The target is an NAD(P)H-binding protein from Bacteroidota, possibly a single domain of it: MKIVITGSLGNISKPLAEELIRKKHAVTIISSKAERHVAIEALGARVAIGTIQDAEFLTETFKGADIVYLMEA

The starting binder is a nanobody: QVQLQESGGGLVQAGGSLRLSCAASGNISSFLTMGWYRQAPGKERELVASIIIAGITDYADSVKGRFTISRDNAKNTVYLQMNSLKPEDTAVYYCAAARGYISLRGRPAPDSYDYWGQGTQVTVSS

Predicted structure:
């Protein structure tokens, strides 16, 4: 499945992403911080750099996604 | 505590229009997801429309082309413009809001909302 999540790579988001990738799902992680690109790719996920306030960015990022999970603090 | 207050309901003849408003109060300044649900007597509550903070919307098939959801992010207020109203639109309309957004193929997950309003009655006469 194609799954989009917001991701601080914290205690919940990172273990979730790792499990989904282990199960062969296509995971995209949204980050507003470009410096996280390397860490996200190291998990085996695609990175989407942008903000959840940007409708055009989200529309493109959500395209073809089966599940979306966005959470902000 | 967050409180949601709906307004704008009432009685209208078929073919008419109404605009619902839902203002959030309390200590929360924004929500990632807001939406409108409705429940007719003897039926289950159903999604009417949802909107996330970026402005992306989703509509029930039964209201597409007739209803428009919008939000004013600065005021934490969501609106539902209802045009070409039909008797089957008669229901109590509830505002809902969530801090996050969870969707399955572009639709909000059923139990993803943190807050609900008290409801406002919309009655469409034939």
């Amino acid at each position: 499945m194609k799954i989009v999540i917001t991701g601080s790579l914290g205690n919940i988001s990172k273990p979730l992403a790792e499990e989904l990738i282990r199960k062969k799902h296509a995971v995209t992680i949204i980050s507003s911080k470009a410096e996280r690109h390397v860490a996200i790719e190291a998990l085996g996920a695609r990175v989407a750099i942008g903000t959840i306030q940007d409708a055009e960015f989200l529309t493109e990022t959500f395209k073809g996604a089966d599940i979306v999970y966005l959470m902000e603090a | 505590q967050v409180q949601l207050q709906e307004s704008g309901g009432g009685l209208v003849q078929a073919g008419g229009s109404l605009r619902l408003s839902c203002a959030a109060s309390g200590n929360i300044s924004s929500f990632l997801t807001m939406g409108w649900y409705r429940q007719a007597p003897g039926k289950e509550r159903e999604l009417v429309a949802s909107i996330i903070i970026a402005g992306i919307t989703d509509y029930a098939d039964s209201v597409k082309g007739r209803f428009t959801i919008s939000r004013d992010n600065a005021k934490n207020t969501v609106y539902l413009q209802m045009n070409s109203l039909k008797p089957e639109d008669t229901a109590v309309y509830y505002c809902a809001a969530a801090r996050g957004y969870i969707s399955l193929r572009g639709r909000p997950a059923p139990d993803s909302y943190d807050y609900w309003g008290q409801g406002t009655q919309v009655t469409v006469s034939s």

The site spans target helix residues A55, L58, T59 and F62, the strand from I67 to L70, and loop residues I52, Q53, D54, A65, D66, M71 and E72. The binder's CDR3 runs along the strand, CDR2 meets the helix, and CDR1 reaches target I52 and L70. Numbering is sequential along each chain, not an antibody scheme.

All structures and binding effects here are computed and would need testing in the laboratory. Each round is compared with the parent, the best design up to that point.

Q: What does L32K/G100S, in CDR1 and CDR3, do to the starting design?

A: It is predicted to be very damaging, and no reliable complex emerges. Binder L32 rests against target I52 and L70, while G100 grazes target L70 and M71. Polar side chains may suit this greasy patch poorly, though the two effects cannot be separated.

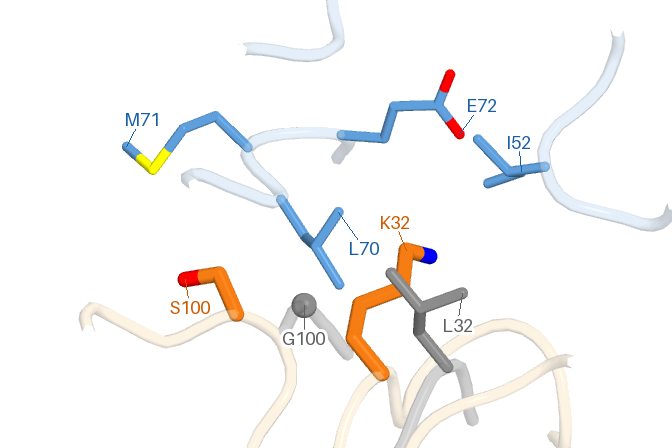
L32K/G100S near target I52, L70, M71 and E72, with old side chains gray, new ones orange and target residues blue. Dashes in these pictures mark polar contacts in a single prediction; a bond that most other predictions lack is treated as absent in the text.

Q: How does I56R/S103R, in CDR2 and CDR3, fare?

A: The modelled interaction gets weaker, and the binder's placement becomes uncertain. Binder I56 lies on target A55 and L58, and S103 makes a backbone hydrogen bond to target V68. Both arginines plausibly bring charge into nonpolar surroundings.

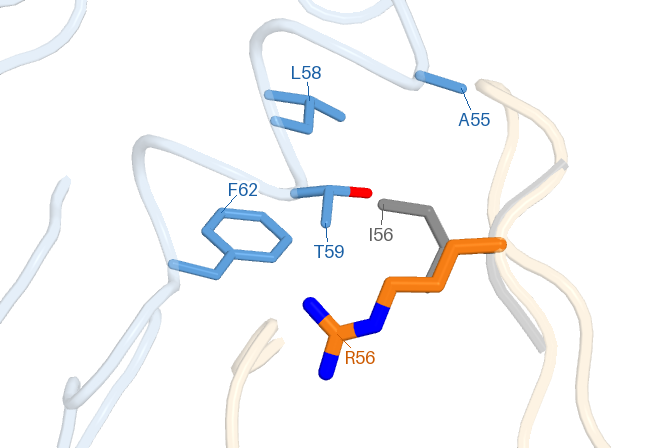
I56R, laid onto the parent's pose, with target A55, L58, T59 and F62.

Q: What follows from L32W/S103L?

A: This is expected to be a weaker binder, with no dependable pose. Both new side chains are hydrophobic, so fit may be the problem: tryptophan could be too bulky for leucine's place beside target I52 and L70.

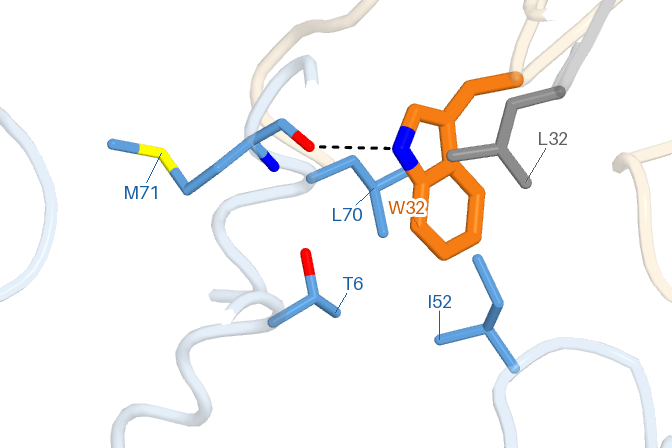
L32W with target T6, I52, L70 and M71.

Q: What about I52M/Y101N, in CDR2 and CDR3?

A: The modelled interface deteriorates, leaving the pose unresolved. Binder I52 only brushes target L58 and F62, but Y101 covers target F62, V68 and L70 and bonds to the L70 backbone. Removing the ring without a nonpolar replacement nearby may be the cost.

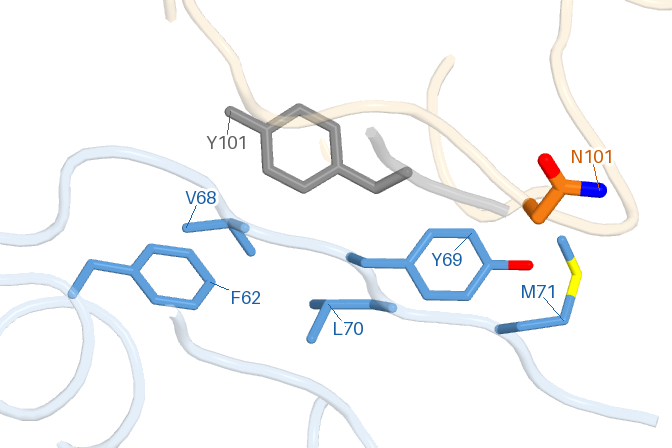
Y101N, laid onto the parent's pose, with target F62, V68, Y69, L70 and M71.

Q: What is the effect of Y101F/S103T in CDR3?

A: It is predicted to be tolerated, with no clear gain, so the parent stays. Binder F101 keeps the tyrosine's contacts, suggesting the hydroxyl is dispensable. T103 adds packing and another hydrogen bond to target V68, without evident benefit.

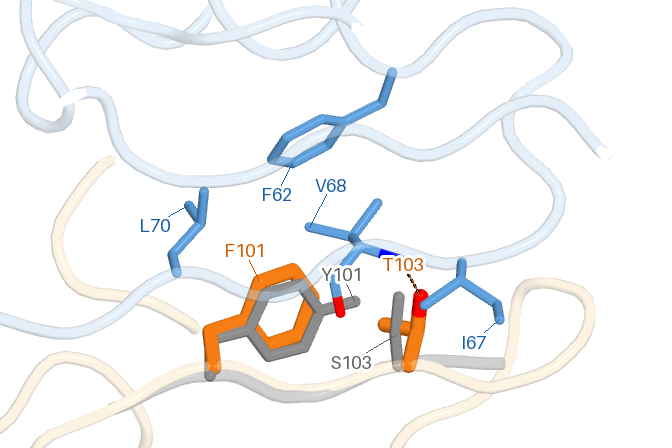
Y101F/S103T with target F62, I67, V68 and L70.

Q: How does G100A/I102F, also in CDR3, compare?

A: The modelled interface improves, and this becomes the parent. Binder A100 settles against target Y69 and M71, where glycine offered little. F102 keeps the contact with target Y69 and also reaches I67. Either or both may help by burying more nonpolar surface.

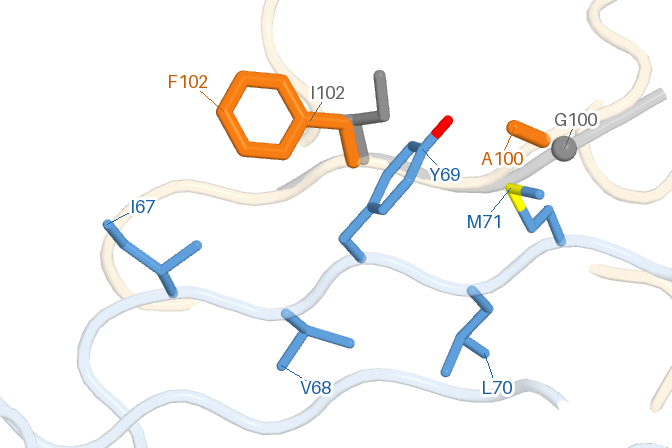
G100A/I102F with target I67, V68, Y69, L70 and M71.

Q: What happens with Y101G/S103L?

A: The pair is predicted to be advantageous and is carried forward. Binder L103 takes over target F62, V68 and L70 from the tyrosine, and both positions keep their backbone hydrogen bonds. In CDR2, I52 gains target L70 and I53 gains target I52 and L58, while binder L32 loses target I52 and F102 loses I67. S103L fared differently alongside L32W, so leucine may need the room glycine leaves, or tryptophan may have masked its value.

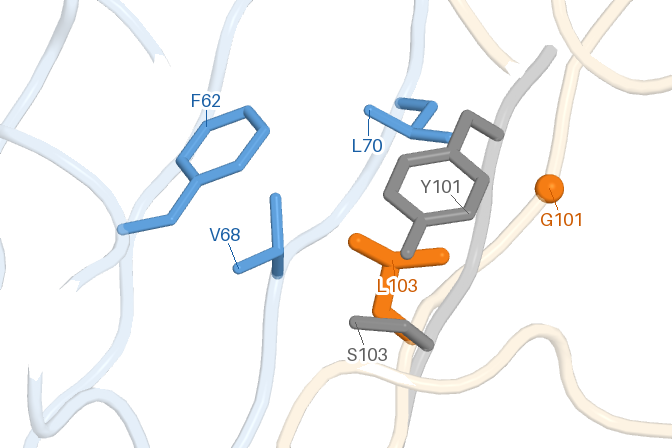
Y101G/S103L with target F62, V68 and L70.

Q: What does I53V/L104F, in CDR2 and CDR3, bring?

A: The modelled interaction gets stronger, giving a new parent. Binder V53 keeps target I52 but gives up L58 and L70, and position 104 still only skims target D66 and I67. Binder F102 regains target I67 as A100 loses M71. These contacts do not explain the gain.

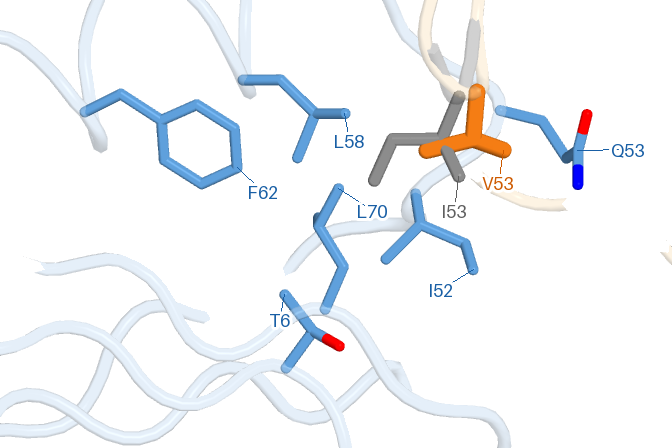
I53V with target T6, I52, Q53, L58, F62 and L70.

Q: And T33S/A109P, in CDR1 and CDR3?

A: This is expected to be a stronger binder, and both substitutions are kept. Binder position 33 remains marginal to target L70, and 109 has no lasting target contact. A100 recovers target M71 while F102 loses I67. The cause is unclear, though proline might stiffen the loop.

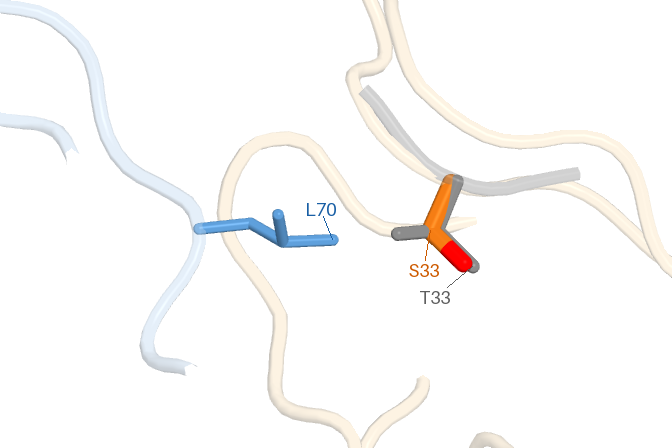
T33S with target L70.

Q: How does F102V/L103I fare along the target strand?

A: The modelled interface deteriorates sharply. Both binder positions keep their partners, while F104 gains target I67 and A100 loses M71. Contacts say little here, but smaller or differently branched side chains may fit the same surfaces less snugly.

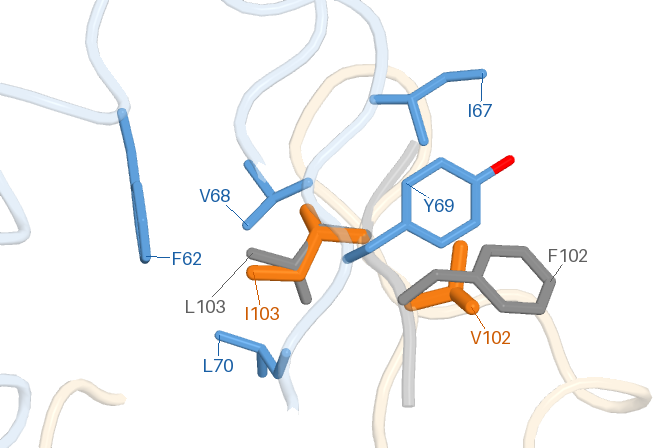
F102V/L103I with target F62, I67, V68, Y69 and L70.

Q: What about F102I/L103R at the same positions?

A: It is predicted to be severely damaging. Binder I102 still meets target Y69, and F104 gains I67. R103 retains the backbone bond but loses the packing against target F62, V68 and L70, probably leaving that hydrophobic patch poorly covered.

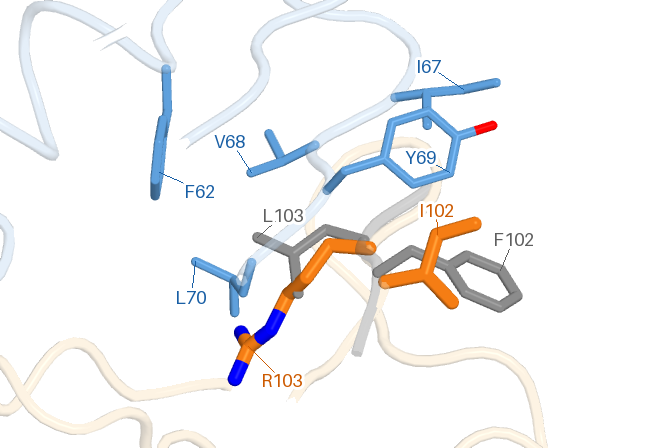
F102I/L103R with target F62, I67, V68, Y69 and L70.

Q: What does S30G/L32F do in CDR1?

A: The modelled interaction gets much weaker. Binder position 30 loses a faint touch on target E72, and F32 trades E72 for target I52. Binder F102 gains target I67, but binder I52, V53 and A100 lose target L70, I52 and M71, respectively. The ring may crowd its neighbours.

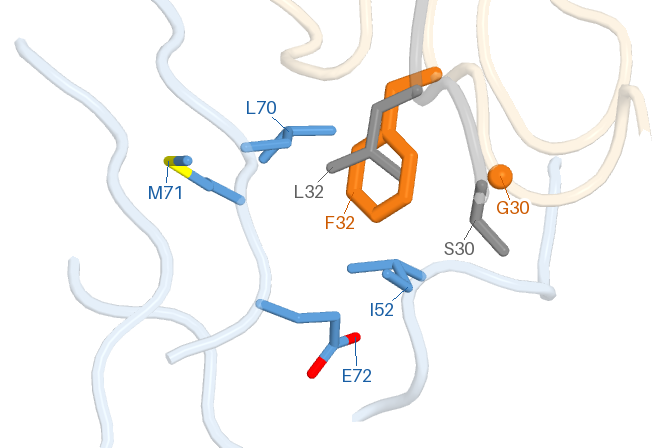
S30G/L32F with target I52, L70, M71 and E72.

Q: How does L32R/F102I compare with the parent?

A: It is expected to be a weaker binder. R32 swaps packing on target M71 for a hydrogen bond to its backbone, I102 keeps target Y69, and binder R99 reaches target E72. However, A100 loses target M71 and L103 loses L70, so the polar gains seem not to repay the lost packing.

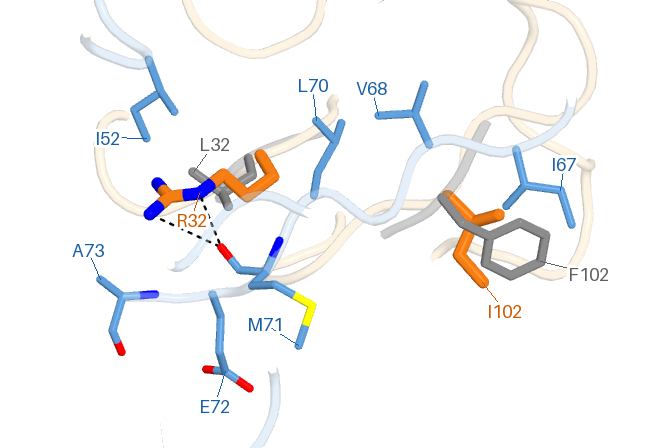
L32R/F102I with target I52, I67, V68, L70, M71, E72 and A73.

Q: What comes of L32S/I56W?

A: The modelled interface deteriorates markedly. Binder S32 keeps only target L70, losing M71 and E72. W56 leaves target A55 for L58, T59 and F62, hydrogen bonding to T59. Binder I52 gains target F62 and R99 gains E72, while A54 loses A55. Serine may be too small, or tryptophan may displace CDR2.

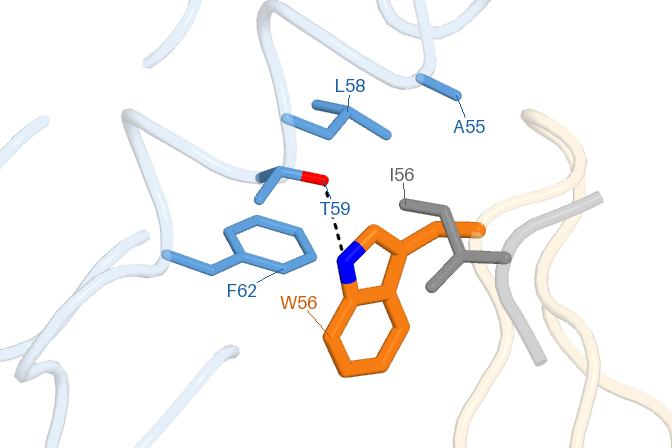
I56W with target A55, L58, T59 and F62.

Q: What is the effect of I52L/L103F on the binder?

A: It is predicted to be highly damaging, with no trustworthy placement. In the parent, both binder residues touch target L70, and L103 also contacts F62 and V68. The replacements are still hydrophobic, which suggests that shape matters here.

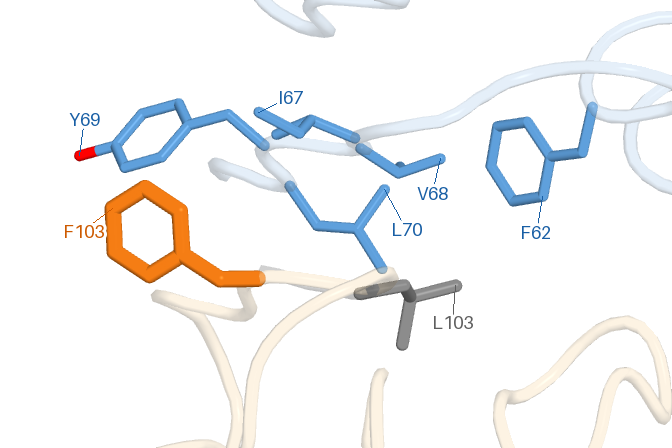
L103F with target F62, I67, V68, Y69 and L70.

Q: How does L32R/G101W fare?

A: The modelled interaction gets far weaker, and the pose is uncertain. Binder G101 hydrogen bonds to the target L70 backbone. L32R kept a pose alongside F102I, so tryptophan is a suspect, perhaps competing for space L103 now fills.

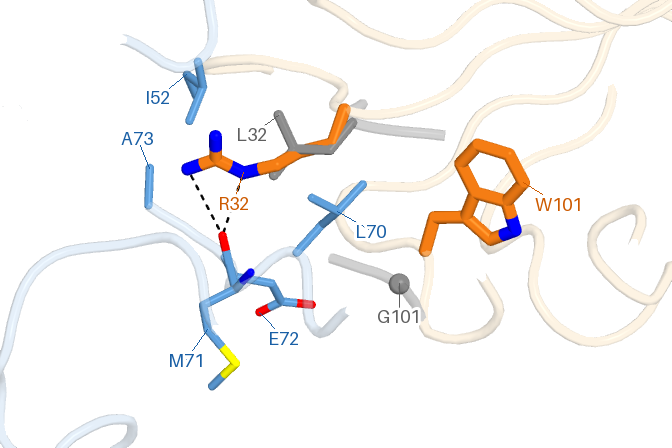
L32R/G101W with target I52, L70, M71, E72 and A73.

Q: What happens with L32K/A100F?

A: This is expected to be a much weaker binder, without a reliable pose. Binder L32 and A100 both lean on target M71. Lysine adds charge there and phenylalanine adds bulk, and either could disrupt the fit.

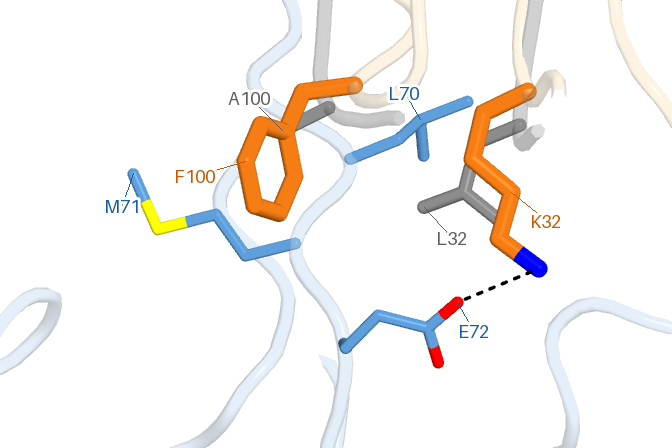
L32K/A100F with target L70, M71 and E72.

The best design carries T33S/I53V/G100A/Y101G/I102F/S103L/L104F/A109P. It has a confidently modelled interface and is predicted to be a much stronger binder than the start: QVQLQESGGGLVQAGGSLRLSCAASGNISSFLSMGWYRQAPGKERELVASIIVAGITDYADSVKGRFTISRDNAKNTVYLQMNSLKPEDTAVYYCAAARAGFLFRGRPPPDSYDYWGQGTQVTVSS

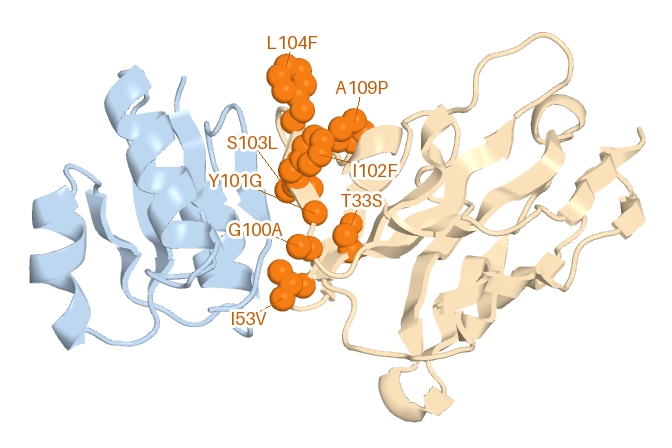
The final complex, with the target pale blue, the binder pale orange and side chains that differ from the start as orange spheres.

For this target, the predictions favor a CDR3 whose backbone pairs with the target strand, through binder 101 to L70, 103 to V68 and 105 to D66. They favor leucine at binder 103 over target F62, V68 and L70, together with glycine at 101. Alanine at 100 and phenylalanine at 102 supply nonpolar contact with target M71 and Y69.

Binder L32 is best left against target L70, M71 and E72, since every variant replacing it scores as a weaker predicted binder. In CDR2, the favored side chains are modest and nonpolar: I52 on target L70, V53 on target I52, A54 on target Q53 and A55, and I56 on target A55 and L58.

The predictions discourage charge at binder 32, 56 and 103, large rings at 32, 56, 100 and 103, and tryptophan at 101 beside L103. Because substitutions always come in pairs, each single-position preference remains an inference.